Side-chain substitutions in a minibinder against a bacterial four helix bundle protein

The starting design was a 70-residue minibinder that rested its first and third helices against a bacterial four helix bundle protein. Every structure and outcome described here was predicted by a model, and none was measured in an experiment.

Target sequence: MALVESIYQCTNTFPSEEKFGLLSQMRRCAVSIPSNIAEGAAKSSAADYSRFLTIAIGSLSELDTQLELSKRLQFLNDAAFESLDSQLGSISRMLIGLRRSIRSKA

Starting binder sequence: SAEEALKEAIIGQFEKLLLAQHEAKSEEELRRELRKLKRLADQLGDPSYMAFFAFAEEVFEIYMARRRAQ

Structure prediction before any mutation:
């Protein structure tokens, strides 16, 4: 299941009070990650590509914080949190590796 | 180990796909690279890496949609 789809599904059960708060912020961050990677890949300069990757990595960090907060507020059960945390970890490791590879080839 | 080598191959294949997108390779070539990534993820069978393939597919679809709109 794709990251964006997973975040939308898990936030569907959040309290309605969070519709314009944490829920909205998490969904925005989730969409930002693949969107910035795709936009960076469409750019012609290495500097722009690296900048968009950096933005995507920042959104991952923000989403990770929001996921931890959601667990602490008991909006997510432990199983849902662990599944999402594993997905974020895998994506984070691979994005960091990609950025390193691009920098070493420069 | 063979498992660790396969994980490294998956990371490398994702990089190859993203570089091919950056270089604006043909849609046929990009789909070929995406299929190679899927085969590697299927061969490993690890749920985290299957989720990673789904993410890579999501990135590819967004890229192609933006490219077609230009």
């Amino acid at each position: 299941m794709a990251l964006v789809e997973s975040i939308y599904q898990c936030t569907n059960t959040f309290p309605s009070e969070e519709k314009f708060g944490l829920l909205s912020q998490m969904r925005r961050c989730a969409v930002s990650i693949p969107s910035n990677i795709a936009e960076g890949a469409a750019k012609s300069s290495a500097a722009d590509y690296s900048r968009f990757l950096t933005i995507a990595i920042g959104s991952l960090s923000e989403l990770d914080t929001q996921l931890e907060l959601s667990k602490r507020l008991q909006f997510l059960n432990d199983a849902a949190f662990e599944s999402l945390d594993s997905q974020l970890g895998s994506i984070s490791r691979m994005l960091i590796g990609l950025r390193r590879s691009i920098r070493s080839k420069a | 180990s063979a498992e660790e080598a396969l994980k490294e191959a998956i990371i490398g294949q994702f990089e190859k796909l993203l570089l091919a997108q950056h270089e604006a390779k043909s849609e046929e070539e990009l789909r070929r690279e995406l299929r190679k990534l899927k085969r590697l993820a299927d061969q490993l069978g690890d749920p985290s890496y299957m989720a990673f393939f789904a993410f890579a597919e999501e990135v590819f679809e967004i890229y192609m949609a933006r490219r077609r709109a230009q």

The binder's first helix lay across target M94, L98 and I37 and reached the loop around target K43. Its third helix ran from target M94, past the target's N-terminus, and along the helical stretch from P34 to A42. Each candidate was made from the best design so far, called the template, and compared with it.

The first candidate was I11->W + Q21->W, both on the first helix. I11 had rested against target M94, while Q21 only grazed target A41. In terms of predicted binding, the pair was a step backward from the template. The model could not place the binder with confidence. The tryptophans may have been too bulky, though neither was tested alone.

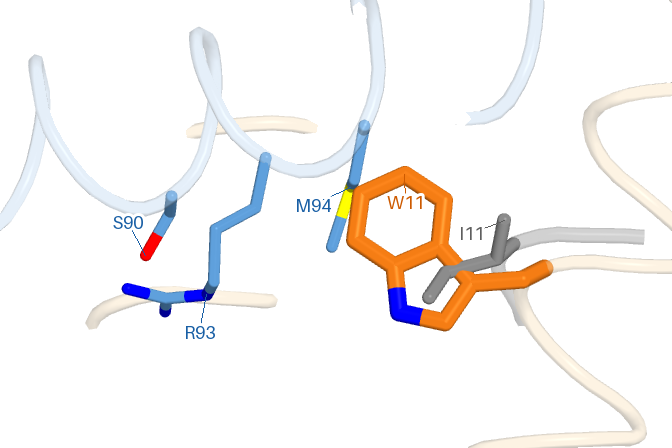
I11->W overlaid on the template near target S90, R93 and M94, with the old side chain in gray, the new one in orange and target residues in blue. The close-ups each come from a single predicted structure, whose polar contacts are dashed; the text counts only contacts that most of the models share.

F55->N replaced a third-helix ring that sat among target I33, P34, I37 and I91. The computed binding call was a loss. No reliable arrangement emerged, perhaps because asparagine gave up hydrophobic contact without making useful polar bonds in return.

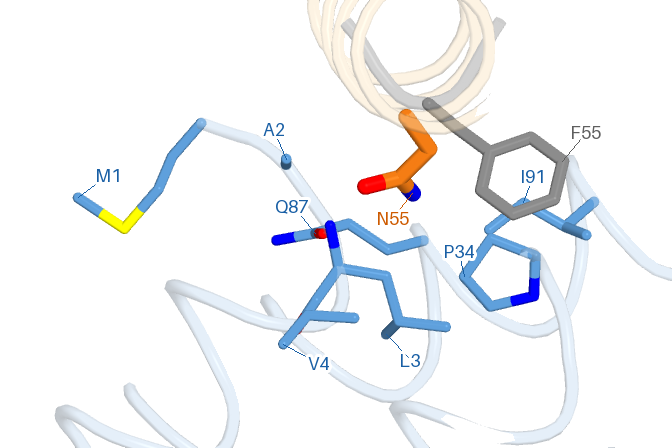
F55->N overlaid on the template near target L3, P34, Q87 and I91.

S48->A removed the hydroxyl from a third-helix serine that just brushed target S90. By the model's reckoning, the variant was about as good a binder as the template. Alanine brushed the same residue, suggesting that the hydroxyl contributed little in this design. The serine stayed.

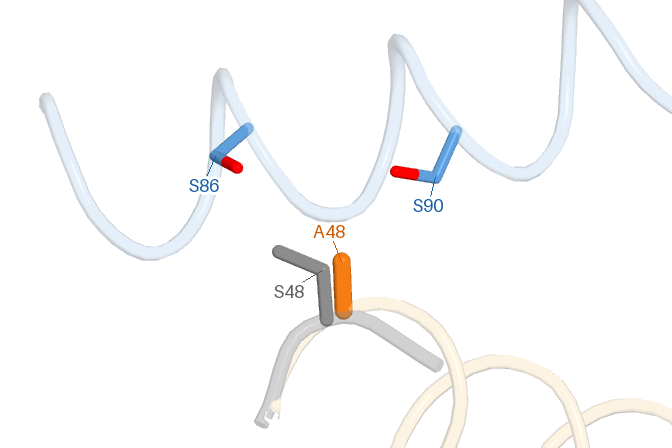
S48->A beside target S86 and S90.

F55->T put a small, branched side chain in place of the ring lying against target I33, P34, I37 and I91. The complex was predicted to bind far more tightly than the template did. Threonine hydrogen-bonded to target Q87 and the backbone of target L3. Elsewhere, binder F14 and L18 gained contact with target M94, and binder L19 with target L98, while binder E15 lost its salt bridge to target K105 and binder Y49 left target M94. Threonine probably placed its hydroxyl where asparagine's amide could not serve, and let the binder settle differently. This candidate became the template.

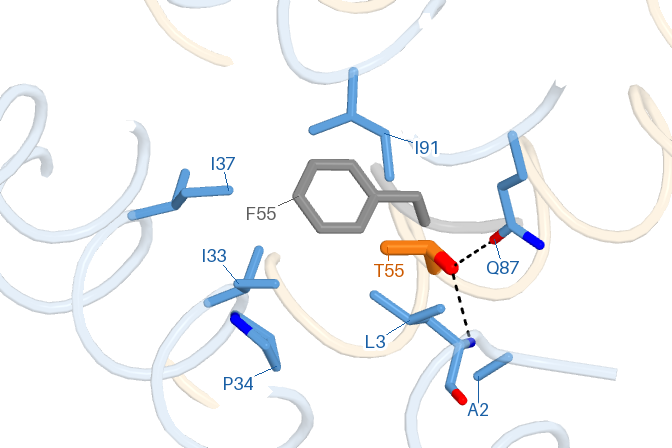
F55->T among target L3, P34, I37, Q87 and I91.

A51->L enlarged a third-helix residue that lightly touched target M1, A2 and Q87. The variant was expected to bind less avidly than the template. Leucine made fuller contact with target A2 and Q87, so the contacts alone did not explain the loss. Crowding near the target's N-terminus was one possibility.

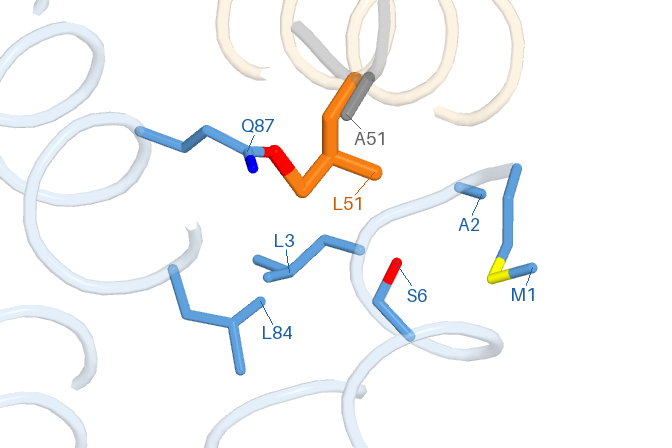
A51->L near target M1, A2, L84 and Q87.

Y49->S shortened a tyrosine on the binder's third helix that was hydrogen-bonded to target S90. For modelled binding, this was a large step backward. Serine kept no lasting contact with the target. Both side chains carry a hydroxyl, but presumably only tyrosine held it far enough out to cross the gap.

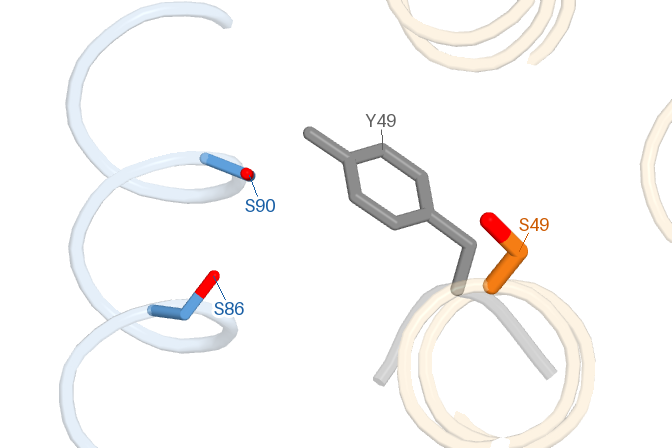
Binder Y49->S opposite target S86 and S90.

E58->A trimmed a third-helix glutamate that lay against target A2, V4 and P34. The model's call on binding was a heavy loss, and the binder's position became uncertain. Glutamate has a short hydrocarbon stem beneath its charge, and alanine probably lacked the reach to replace its packing.

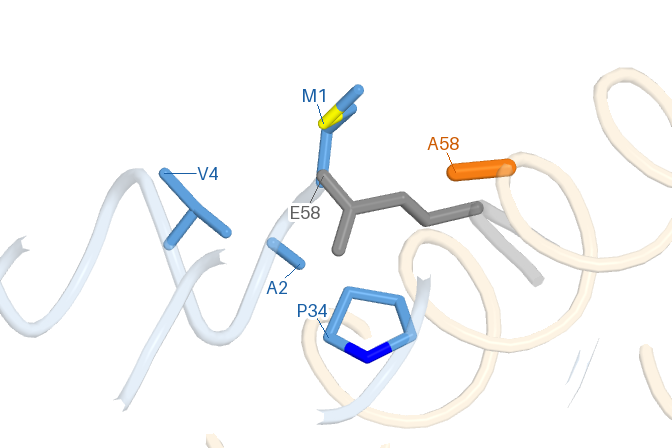
E58->A near target M1, A2, V4 and P34.

V59->Y + I62->Y changed neighboring turns of the third helix. V59 had nestled against target P34, I37 and A38, and I62 against target P34 and A38. The model judged this variant a much weaker binder than the template and found no dependable way to dock it. The aromatic rings likely overfilled a place where the helices ran close together, although their separate effects were unknown.

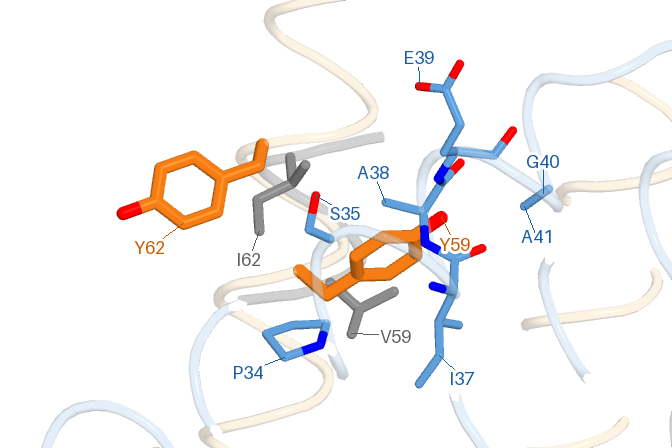
V59->Y + I62->Y overlaid on the template along target P34, I37, A38 and A41.

E15->L + T55->P altered both contacting helices. E15 had leaned on target M94 and L98, and T55 made the hydrogen bonds to target L3 and Q87. The complex was computed to hold together far less tightly than the template's, with no well-defined geometry. Proline lacks a hydroxyl and tends to disrupt helices, which made it a plausible cause, but the leucine could also have contributed.

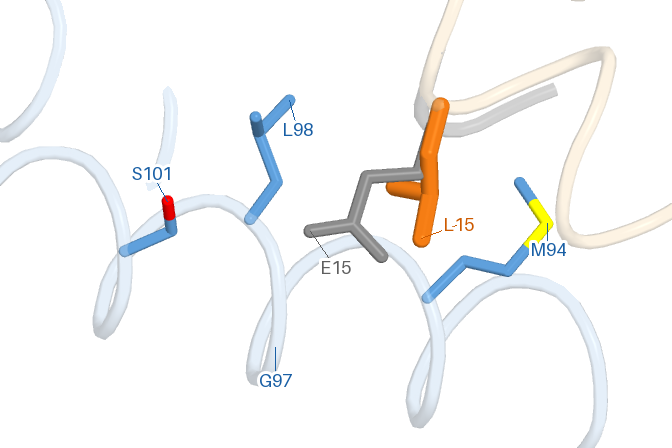
E15->L near target M94, G97, L98 and S101.

T55->R exchanged the same threonine, bonded to target Q87 and the L3 backbone, for a long, positively charged residue. The variant was predicted to bind far less avidly than the template, and its placement was unreliable. Arginine probably could not fit its length and charge into this partly hydrophobic site.

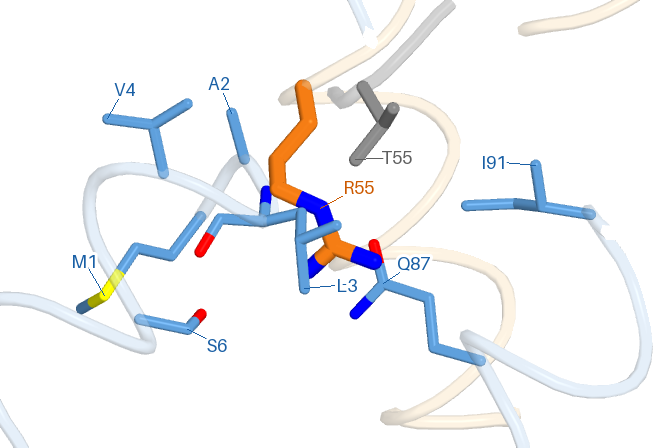
T55->R overlaid on the template near target L3, Q87 and I91.

L18->T changed a first-helix leucine seated among target I37, M94 and L98. In predicted binding, it fell far behind the template. No convincing complex formed in the model. A shorter, more polar side chain likely left this greasy patch poorly covered.

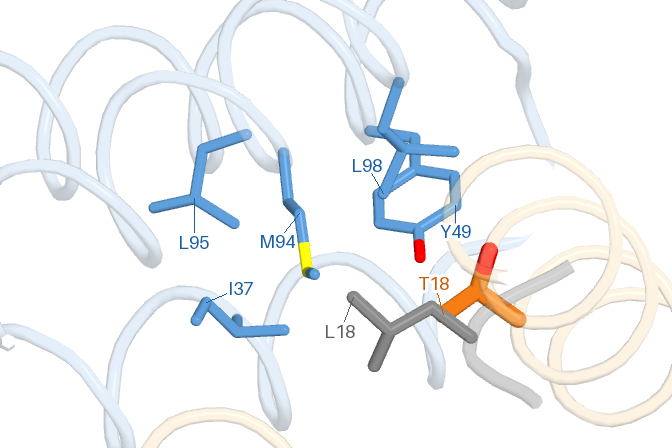
L18->T facing target I37, Y49, M94 and L98.

A54->T added a hydroxyl and a methyl group to a third-helix alanine resting on target M1 and A2. The predicted result for binding was a loss. Threonine kept those contacts and added hydrogen bonds to the backbone of the same residues, so the contacts offered no clear explanation. The bonds may not have repaid the cost of shedding water or of putting a beta-branched residue in the helix here.

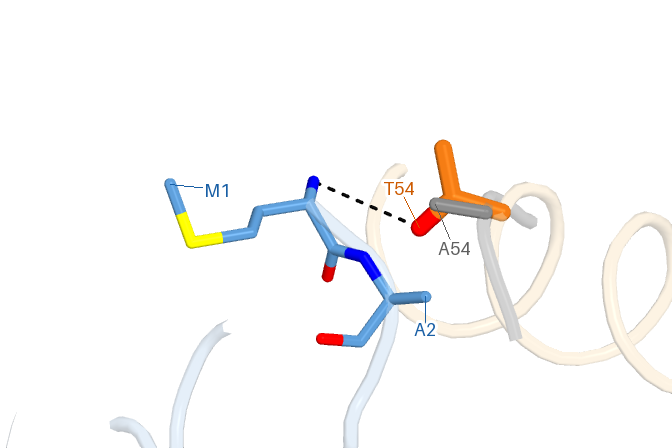
A54->T beside target M1 and A2.

H22->E replaced a first-helix histidine that hydrogen-bonded to the backbone of target K43 and touched target S44 and Y49. By the model's reckoning, the variant was a far weaker binder, with no trustworthy position on the target. Histidine offers a flat ring and can donate a hydrogen bond, and charged glutamate can do neither, which may have cost it the hold on this loop.

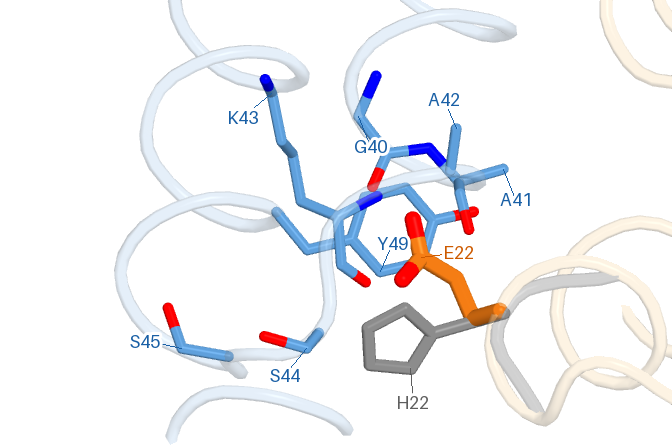
H22->E overlaid on the template near target A41, K43, S44 and Y49.

E15->D kept the negative charge but shortened the side chain lying along target M94 and L98. The complex was expected to bind much less tightly than the template did. The model did not settle on an arrangement. Charge alone was apparently insufficient, and aspartate's shorter stem or poorer fit in helices could have been responsible.

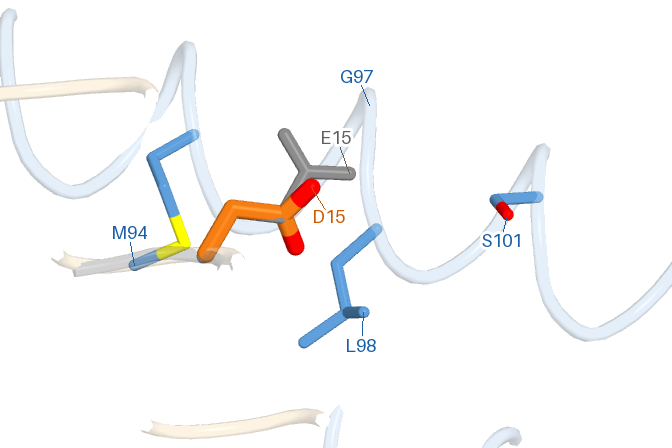
E15->D overlaid on the template near target M94, G97, L98 and S101.

L18->Y put an aromatic residue where leucine met target I37, M94 and L98. The model suggested that the variant would bind far less avidly than the template, and it left the docking unresolved. Taken with the threonine result, this implied a site suited to leucine's size and nonpolar character.

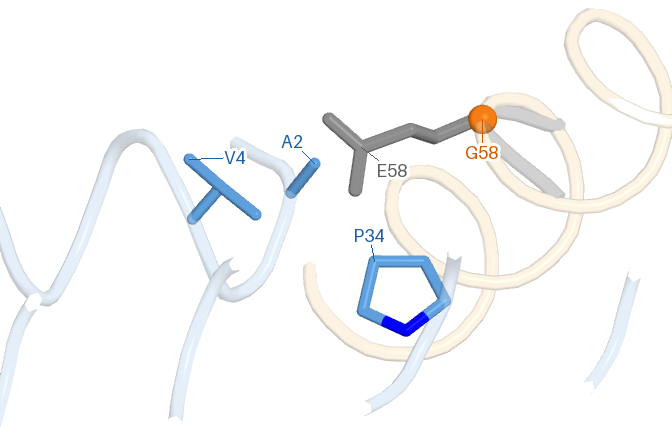
E58->G overlaid on the template near target A2, V4 and P34.



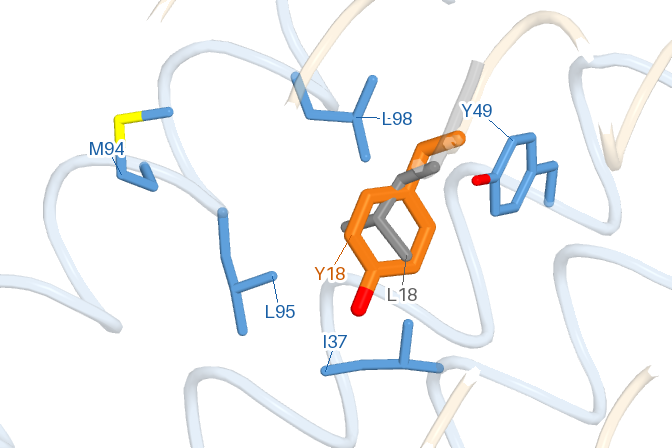
L18->Y facing target I37, Y49, M94 and L98.

F14->G removed a first-helix ring that pressed against target M94. In terms of predicted binding, it was a large improvement over the template. Glycine scarcely reached M94, but new contacts formed from binder I11 to target R93, binder E15 to target G97, and binder S48 to target S86. Binder E15 left target L98, and binder E58 and I62 left target P34. The ring may have been propping the binder in a less favorable position. This candidate, carrying T55 and G14, became the template.

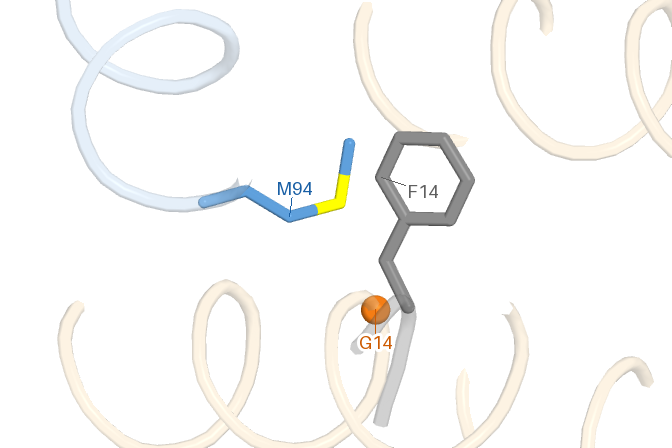
F14->G beside target M94.

Q21->H + I62->V changed a glutamine that skimmed target A41 and an isoleucine that rested on target A38. The computed binding call was a large loss. Both new residues kept those contacts, while binder L18 gained a backbone hydrogen bond to target Y49 and binder E58 gained contact with target A2 and V4. These contacts did not account for the drop, and neither substitution could be singled out.

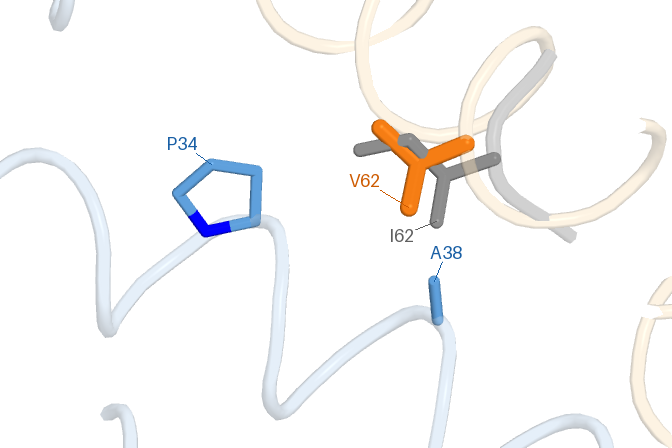
I62->V near target P34 and A38.

A51->G + R66->I changed two third-helix residues. A51 had sat against target Q87, and R66 lay along target E39 and formed a salt bridge with it. The model rated the variant a stronger binder than the template. Glycine only grazed target M1, A2 and Q87, while isoleucine covered target A38, E39 and A42. Binder I62 regained target P34, and binder Y63 reached target A38. Closer nonpolar packing may have outweighed the lost salt bridge, though the gain could be credited only to the pair. Both substitutions were kept.

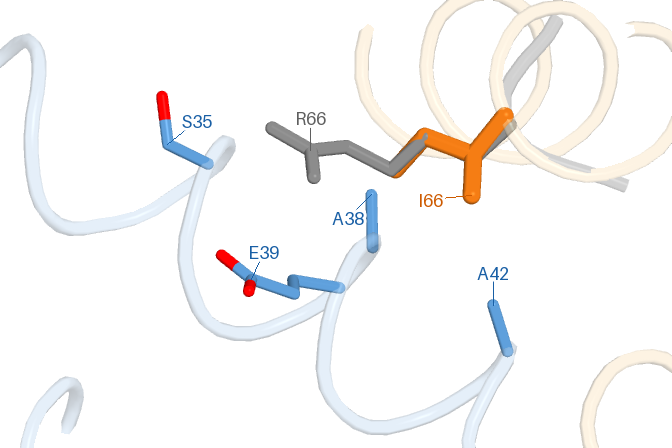
R66->I near target S35, A38, E39 and A42.

The best design overall combined F14->G + A51->G + F55->T + R66->I. It was predicted to bind far better than the start, with a confidently modelled interface.

Final binder sequence: SAEEALKEAIIGQGEKLLLAQHEAKSEEELRRELRKLKRLADQLGDPSYMGFFATAEEVFEIYMAIRRAQ

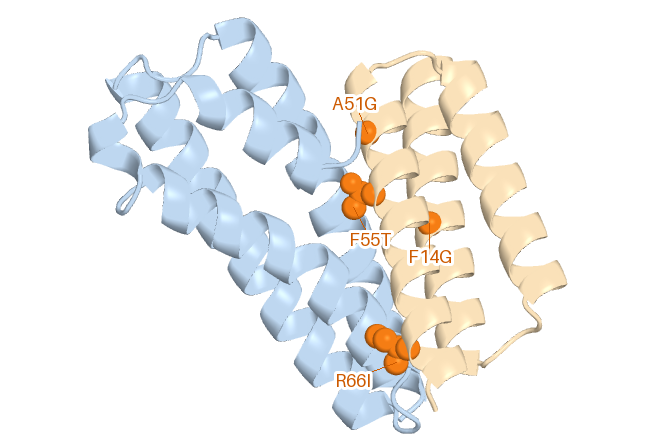
The whole final complex, with the target in pale blue, the binder in pale orange and the side chains that differ from the start as orange spheres.

On the binder's first helix, the predictions favored leucine at 18 against target I37, M94 and L98, glutamate rather than aspartate at 15, and histidine at 22 to bond with the backbone around target K43. Binder I11 and L19 extended this surface, and position 14 did much better as glycine than as phenylalanine.

On the third helix, they favored threonine at 55 to bond with target L3 and Q87, tyrosine at 49 to reach target S90 and R93, and the length of glutamate at 58, where alanine and glycine both fared far worse. Binder F52 covered target I91 and M94, while binder V59, I62, Y63 and I66 laid a largely nonpolar strip along target P34 to A42. Positions 51 and 54, facing the target's N-terminus, were best kept small. The changes to avoid were shortening side chains that had to span a gap, putting asparagine or arginine at 55, and adding large aromatic rings where the helices already fitted closely.